# Designing a nanobody against a bacterial STAS domain

A lone arginine stands among methionines, a tyrosine and other residues in a largely helical site on a bacterial STAS domain-containing protein, our target. The binder is a nanobody, numbered sequentially along its chain. Every structure and outcome here comes from computational prediction, not measurement.

Target sequence: MGPVESNTEMSIEVRNGNLHVRLQGAFGIDTAMILTSHISRRYREGSNVFIHTSGVTTVSPQSREMFQTMLGVYNLPVKHIYLMGEKGFKICHDGGRVIVRNTSGSRKKCGNSCKNCR

Starting nanobody: QVKLEESGGGLVQAGGSLRLSCAASGRIHHMTVHGWFRQTPGKERELVAAIAAVMDAVHYADSVKGRFTISRDNAKSTVYLQMNSLKPEDTAVYYCAADASTHDTVYWGPGTQVTVSS

In silico complex, binder last:
Amino acid sequence: MGPVESNTEMSIEVRNGNLHVRLQGAFGIDTAMILTSHISRRYREGSNVFIHTSGVTTVSPQSREMFQTMLGVYNLPVKHIYLMGEKGFKICHDGGRVIVRNTSGSRKKCGNSCKNCR
Amino acid sequence: QVKLEESGGGLVQAGGSLRLSCAASGRIHHMTVHGWFRQTPGKERELVAAIAAVMDAVHYADSVKGRFTISRDNAKSTVYLQMNSLKPEDTAVYYCAADASTHDTVYWGPGTQVTVSS
């Protein structure tokens, strides 16, 4: 098996010193590796990372485990990495947070452990 | 670009050992993370071990901790996976993968079969 092409598109930008990544398409193992690599190359100490999941179509169970693992491999600051939107519950790493809006417009968080946010 | 090629797979009895090699060629100066993955039929690939180029930080899947060792030889542009105390559940196609800091893709080798008989 040669190179594996990703079906997920990512747009990456910095806003007010924080990294924003917008995902489109399936969140697979390659997605998790590429995403964590992008964060590793662009993260600045003390800032936050916001991963926007509204465009995510599917999340494989193994890709969540890969995301968690690669954050450790790159020694990334898990408490500064936020998943925005409901698909974030399928991706979220230990020590991470998922932020969604409810009908009142307020945000809901998953706390410091995503194991309870399936 | 970057090409990866695995070697060292084969058939071994449970309790035995194998050493896998992943040789990298091409534009390899910007490789940041190398990983070993494995896949059984009907399942997605799973990470087995990873090594980061900058700090030689290593990570292992729980199922292989204490039995497998990842290492690299920068002079040969080669990453190794020493697999000891092999079990039938380690049977899989093993893939080498690498992430490069200047590319938005993960490079994969074609895979090598490891079969552990009971």

Mutations are made in the nanobody, and each trial is compared with the working design, the best so far. Only a variant that ranks higher replaces it.

## 1. Positions 32 and 99

What happens if we change threonine 32 to lysine and aspartate 99 to glycine? The variant ranks far lower and cannot be placed reliably. Thr32 in CDR1 only grazes the target's Tyr74, but Asp99 in CDR3 hydrogen-bonds to target Ser37 and Tyr74. Glycine cannot make those side-chain bonds, though either mutation could be responsible.

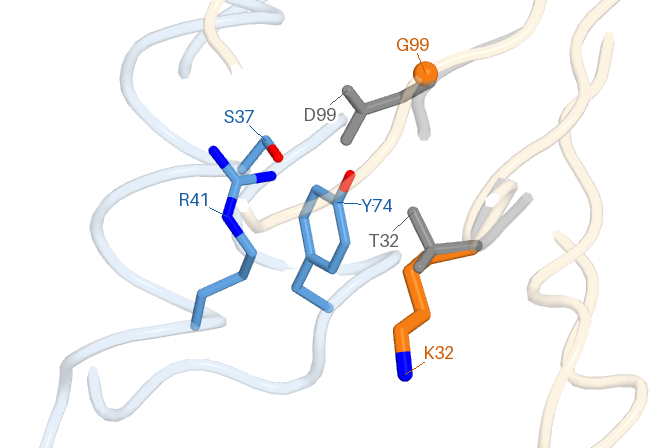
Threonine 32 to lysine and aspartate 99 to glycine, overlaid on the earlier pose by target Ser37, Arg41 and Tyr74, with old side chains gray, new ones orange and target residues blue. The close-ups each come from a single predicted structure, whose polar contacts are dashed; a bond that most other predictions lack is treated as absent in the text.

## 2. Positions 28 and 101

How about isoleucine 28 to valine with serine 101 to valine? Predicted affinity is about the same. Neither residue at CDR1 position 28 keeps steady contact with the target. In CDR3, Ser101's backbone hydrogen bond to target Arg41 gives way to valine packing against it, apparently an even trade.

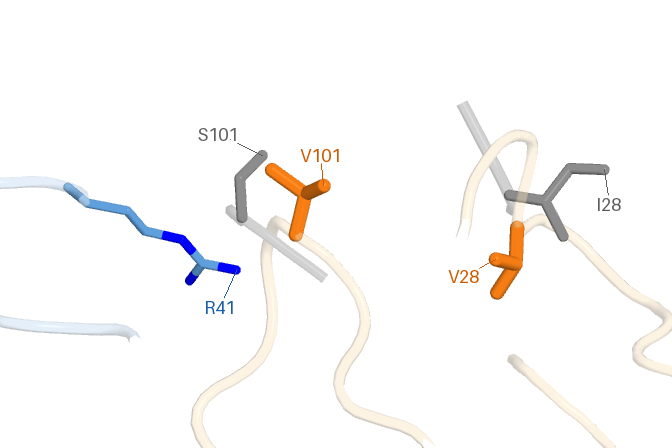
Isoleucine 28 to valine and serine 101 to valine, with target Arg41.

## 3. Positions 59 and 101

Where do histidine 59 to asparagine and serine 101 to threonine take us? The pair ranks lower, with an uncertain pose. His59 in CDR2 rests against the target's Thr69 and Val73, and the smaller asparagine may cover them poorly. Threonine might also disturb the backbone bond to target Arg41.

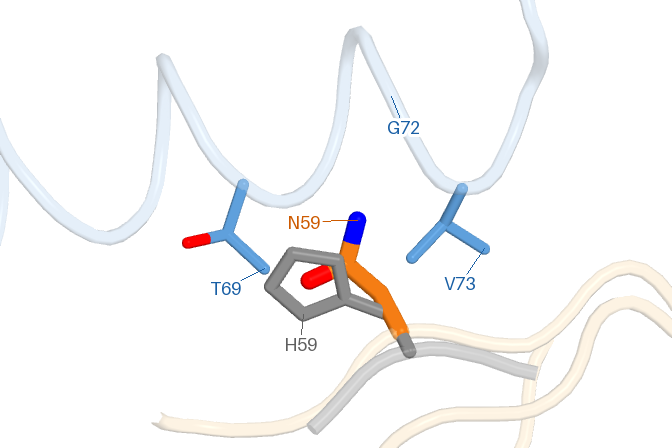
Histidine 59 to asparagine, near target Thr69, Gly72 and Val73.

## 4. Positions 101 and 105

What do serine 101 to lysine and threonine 105 to isoleucine do? This variant is predicted to bind more weakly, and no dependable pose emerges. Lysine could put positive charge beside target Arg41, where serine has its backbone bond. Thr105 in CDR3 only brushes target Ile34, but isoleucine's role remains open.

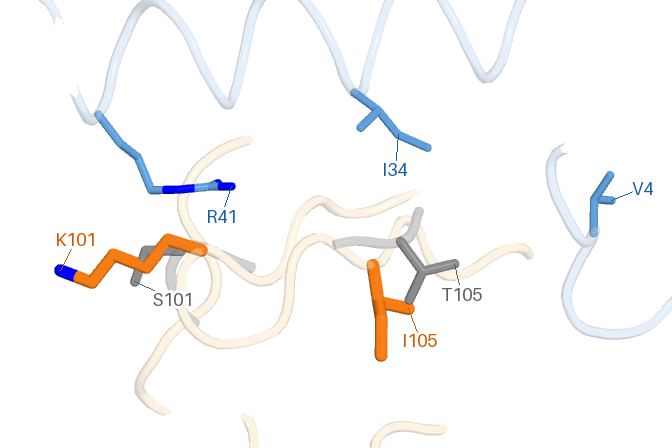
Serine 101 to lysine and threonine 105 to isoleucine, overlaid on the earlier pose by target Val4, Ile34 and Arg41.

## 5. Position 101

And serine 101 to proline, alone? The ranking holds level. Proline packs against target Arg41 in place of the backbone hydrogen bond, and the nanobody's Arg45 picks up contact with target Pro3. That hydrogen bond seems replaceable.

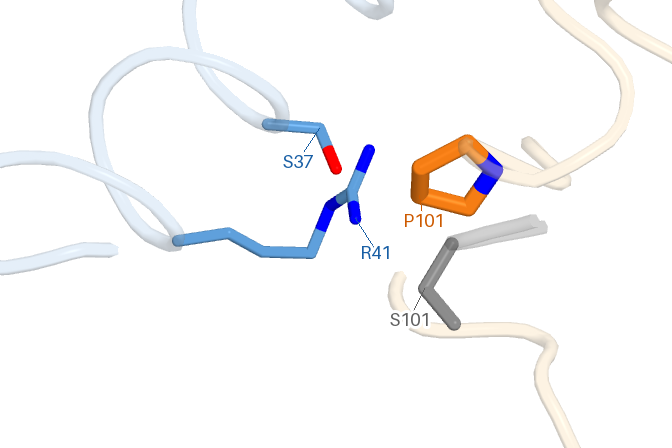
Serine 101 to proline, with the old binder laid onto the new pose, near target Ser37 and Arg41.

## 6. Position 52

What comes of changing alanine 52 to valine? Predicted affinity hardly moves. In CDR2, alanine just reaches target Val73, while valine packs against both Val73 and Tyr74. The nanobody's Met55 also meets Tyr74, but its Leu47 loses target Thr69, so gains and losses may cancel.

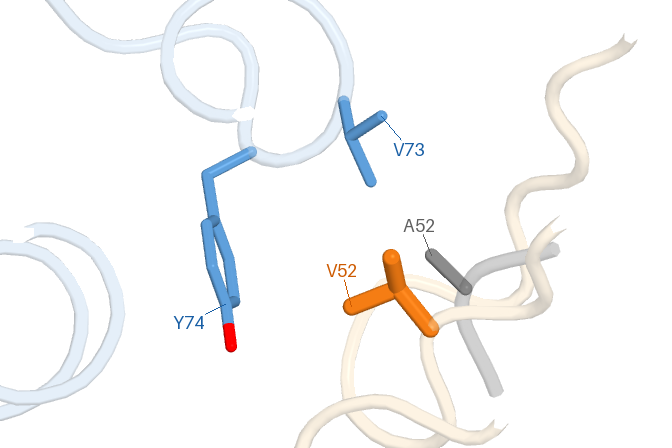
Alanine 52 to valine, beside target Val73 and Tyr74.

## 7. Position 32

How does threonine 32 to aspartate fare? Predicted affinity increases, and this becomes the working design. Where threonine only skims target Tyr74, aspartate hydrogen-bonds to target Ser37 and forms a salt bridge with Arg41. A carboxylate suits both a hydroxyl and a positive charge, which probably explains the gain.

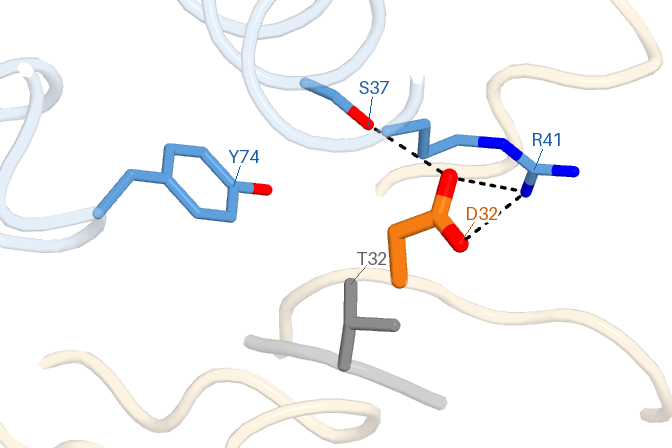
Threonine 32 to aspartate, with target Ser37, Arg41 and Tyr74.

## 8. Positions 59 and 105

What if we take histidine 59 to leucine and threonine 105 to serine? The variant greatly underperforms in silico and has no trustworthy pose. His59 lies against target Thr69, whereas Thr105 hardly reaches Ile34. Losing the flat histidine ring is a plausible cause, but neither mutation is tested alone.

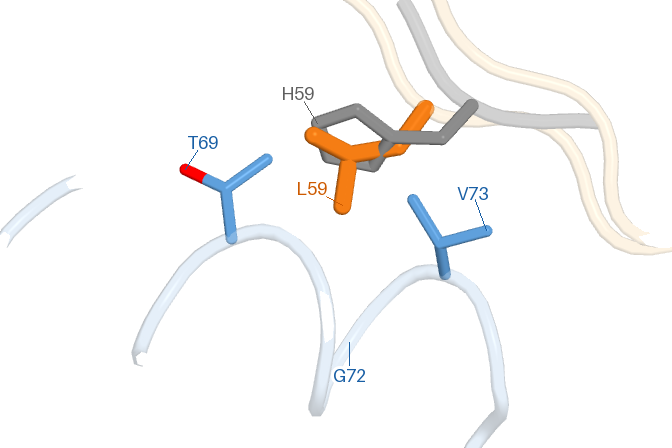
Histidine 59 to leucine, near target Thr69, Gly72 and Val73.

## 9. Positions 99 and 104

What follows from aspartate 99 to glycine with aspartate 104 to methionine? Predicted affinity is far lower, and the pose becomes unreliable. These CDR3 aspartates hydrogen-bond to target Ser37 and His38, respectively. Removing both carboxylates probably leaves that polar stretch of helix short of partners.

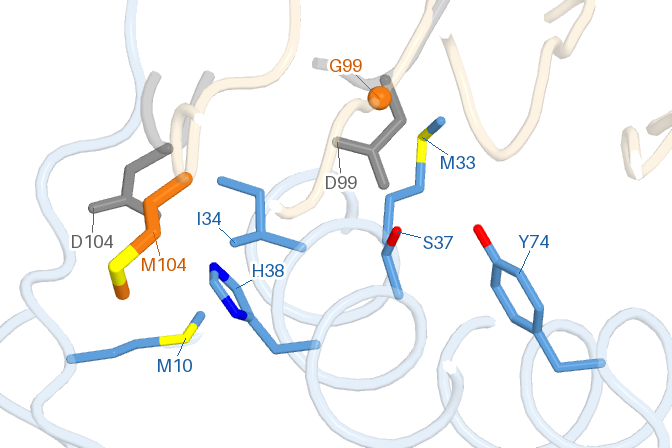
Aspartate 99 to glycine and aspartate 104 to methionine, near target Met33, Ile34, Ser37 and His38.

## 10. Position 52

What about alanine 52 to aspartate? It ranks far lower, with no settled placement. Ala52 has no steady contact in the working design, so lost contacts cannot explain this. Since valine here reaches target Val73 and Tyr74 without harm, the likely problem is a charge beside a hydrophobic patch.

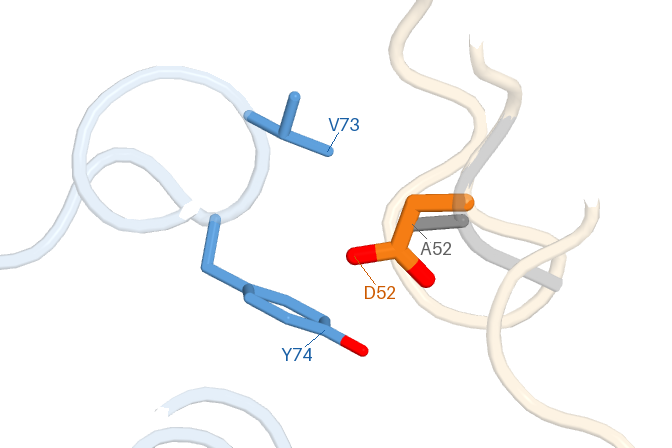
Aspartate replacing alanine 52, near target Val73 and Tyr74.

## 11. Positions 32 and 106

How do aspartate 32 to asparagine and valine 106 to glycine compare? Predicted affinity decreases sharply, and the complex is poorly defined. Neutral asparagine cannot keep the salt bridge to target Arg41. Glycine strips away the CDR3 side chain that packs against target Asp30, Met33 and Ile34. Either loss could matter.

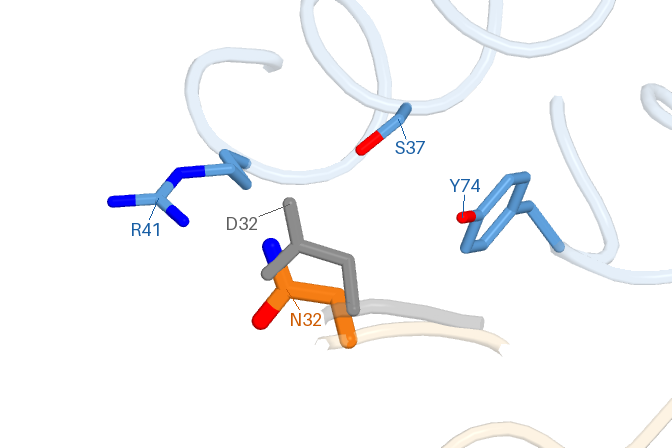
Aspartate 32 to asparagine, overlaid on the earlier pose by target Ser37, Arg41 and Tyr74.

## 12. Position 99

What is the effect of aspartate 99 to arginine? The variant is predicted to bind more weakly. Arginine retains a hydrogen bond to target Ser37 and packs against it and Met33, while the nanobody's Asp104 gains packing on target His38. Yet the new positive charge sits near target Arg41, and repulsion probably outweighs the added contact.

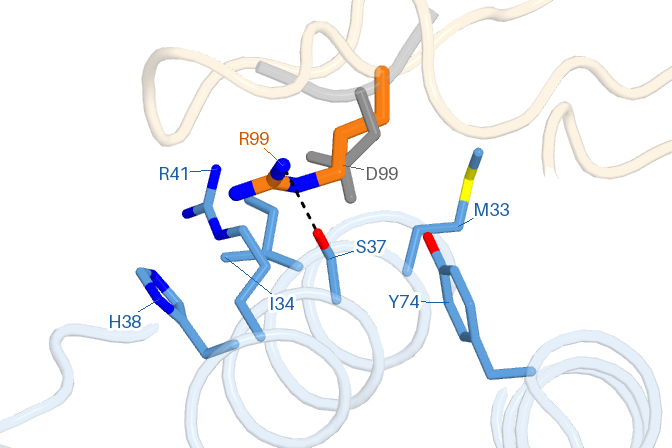
Aspartate 99 to arginine, with target Met33, Ser37, His38 and Arg41.

## 13. Positions 57 and 105

Where does alanine 57 to methionine with threonine 105 to aspartate land? It ranks far lower and lacks a credible pose. Ala57 in CDR2 and Thr105 only lightly touch target Val73 and Ile34, respectively. Added bulk or charge could be responsible, but such faint contacts do not tell us.

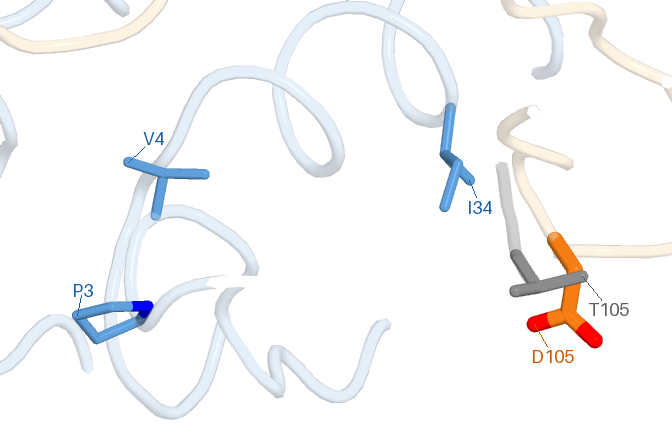
Threonine 105 to aspartate, near target Pro3, Val4 and Ile34.

## 14. Positions 102 and 105

What do we get from threonine 102 to aspartate and threonine 105 to tyrosine? The pair underperforms badly in silico, leaving the pose in doubt. These CDR3 threonines graze target Arg41 and Ile34, respectively. The contacts leave the drop unexplained, but adding an acid near Arg41 evidently guarantees nothing.

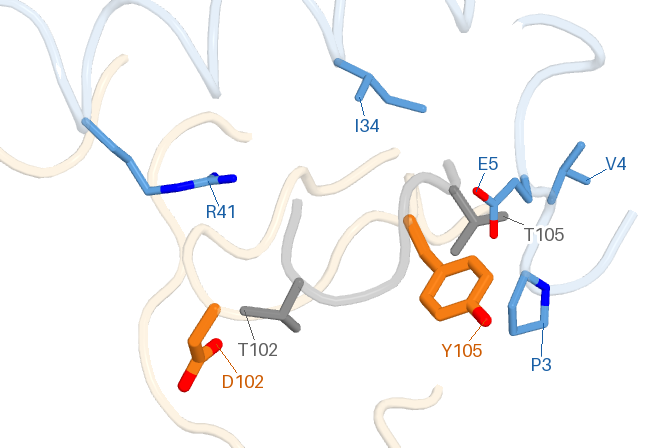
Threonine 102 to aspartate and threonine 105 to tyrosine, with target Pro3, Glu5, Ile34 and Arg41.

## 15. Position 102

And threonine 102 to leucine? Predicted affinity is essentially unchanged. Leucine turns a glancing contact with target Arg41 into real packing. As at position 101, nonpolar contact with this arginine seems tolerated but unrewarded.

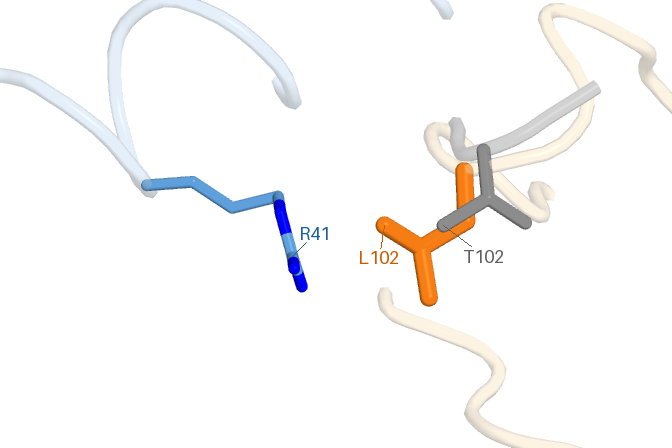
Threonine 102 to leucine, beside target Arg41.

## 16. Positions 33 and 105

What happens with valine 33 to serine and threonine 105 to arginine? The variant is predicted to bind far more tightly, and both mutations enter the working design. In CDR1, Val33 packs against target Met70 and Tyr74, while serine only brushes these and Met33. Arg105 keeps threonine's faint touch on target Ile34 and just reaches Pro3 and Glu5.

Elsewhere, the nanobody's Asp32 gains packing on target Ser37 and a backbone hydrogen bond to Tyr74, and its Ala57 settles against target Val73. The smaller serine may let the nanobody seat better, and arginine may complement Glu5, but we cannot credit either alone.

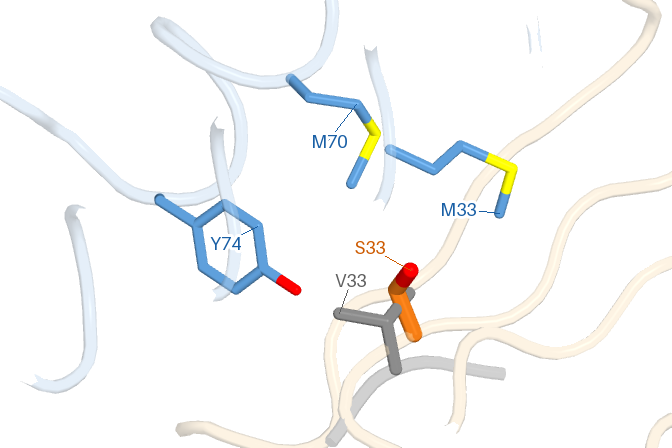
Valine 33 to serine, with target Met33, Met70 and Tyr74.

## 17. Position 106

How does valine 106 to glutamine turn out? Predicted affinity is much lower, and no convincing pose remains. Valine packs against target Asp30, Met33 and Ile34, and a longer, polar side chain probably suits this mostly hydrophobic spot poorly. The earlier drop involving glycine also fits a need for compact nonpolar bulk.

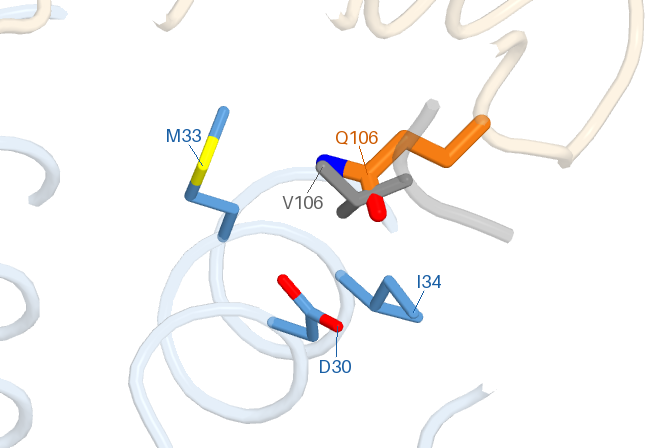
Valine 106 to glutamine, near target Asp30, Met33 and Ile34.

## 18. Positions 52 and 101

What of alanine 52 to asparagine with serine 101 to valine? The variant ranks far lower. Asn52 packs against target Tyr74, as alanine now does, and Val101 firms up serine's light contacts with target Ser37, His38 and Arg41. The nanobody's Ser33 gains a hydrogen bond to Tyr74, and His59 replaces Ala57 against target Val73.

These contacts do not explain the drop. Val101 appears tolerated in trial 2, so polarity at position 52 is the likelier cause, though the background differs.

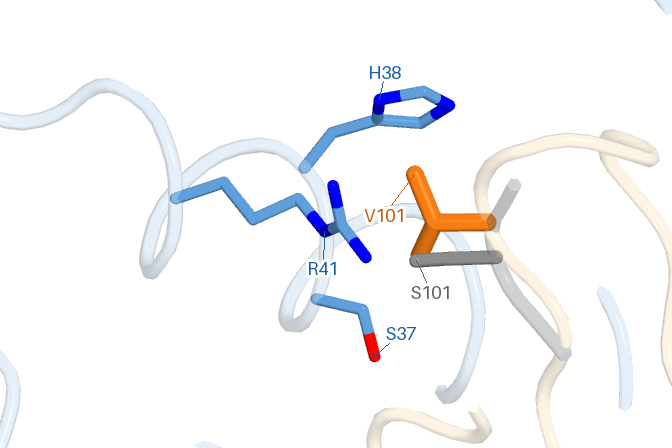
Serine 101 to valine, with target Ser37, His38 and Arg41.

## What this target wants

The best design comes from trial 16 and carries threonine 32 to aspartate, valine 33 to serine and threonine 105 to arginine. It ranks far higher than the start, with a confidently predicted interface.

Final nanobody: QVKLEESGGGLVQAGGSLRLSCAASGRIHHMDSHGWFRQTPGKERELVAAIAAVMDAVHYADSVKGRFTISRDNAKSTVYLQMNSLKPEDTAVYYCAADASTHDRVYWGPGTQVTVSS

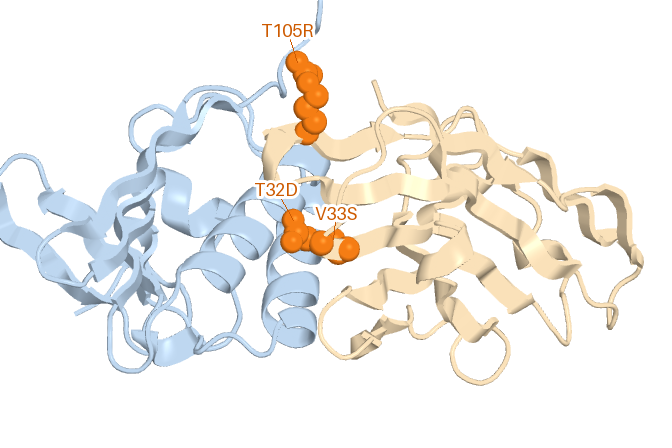
The final complex, target pale blue and nanobody pale orange, with side chains that differ from the start as orange spheres.

Facing the target's Ser37, His38 and Arg41, the predictions favor acidic side chains: Asp32 for the salt bridge, with Asp99 and Asp104 for hydrogen bonds. Against target Met33 and Ile34 they favor the compact Val106, and beside target Val73 and Tyr74, a small nonpolar residue at position 52. They also favor Ser33 and Arg105 together.

Ala57 and His59 cover target Val73 and Thr69, and His59 seems worth keeping, although it is only changed in pairs. The framework's Phe37, Glu44, Leu47 and Trp108, all untested, complete the interface along target Ile29, Asp30, Gln62, Met66 and Thr69.

The predictions argue against positive charge at position 99, polar side chains at 52 and 106, and stripping the acids from the polar patch. Extra nonpolar packing on target Arg41 brings no predicted gain.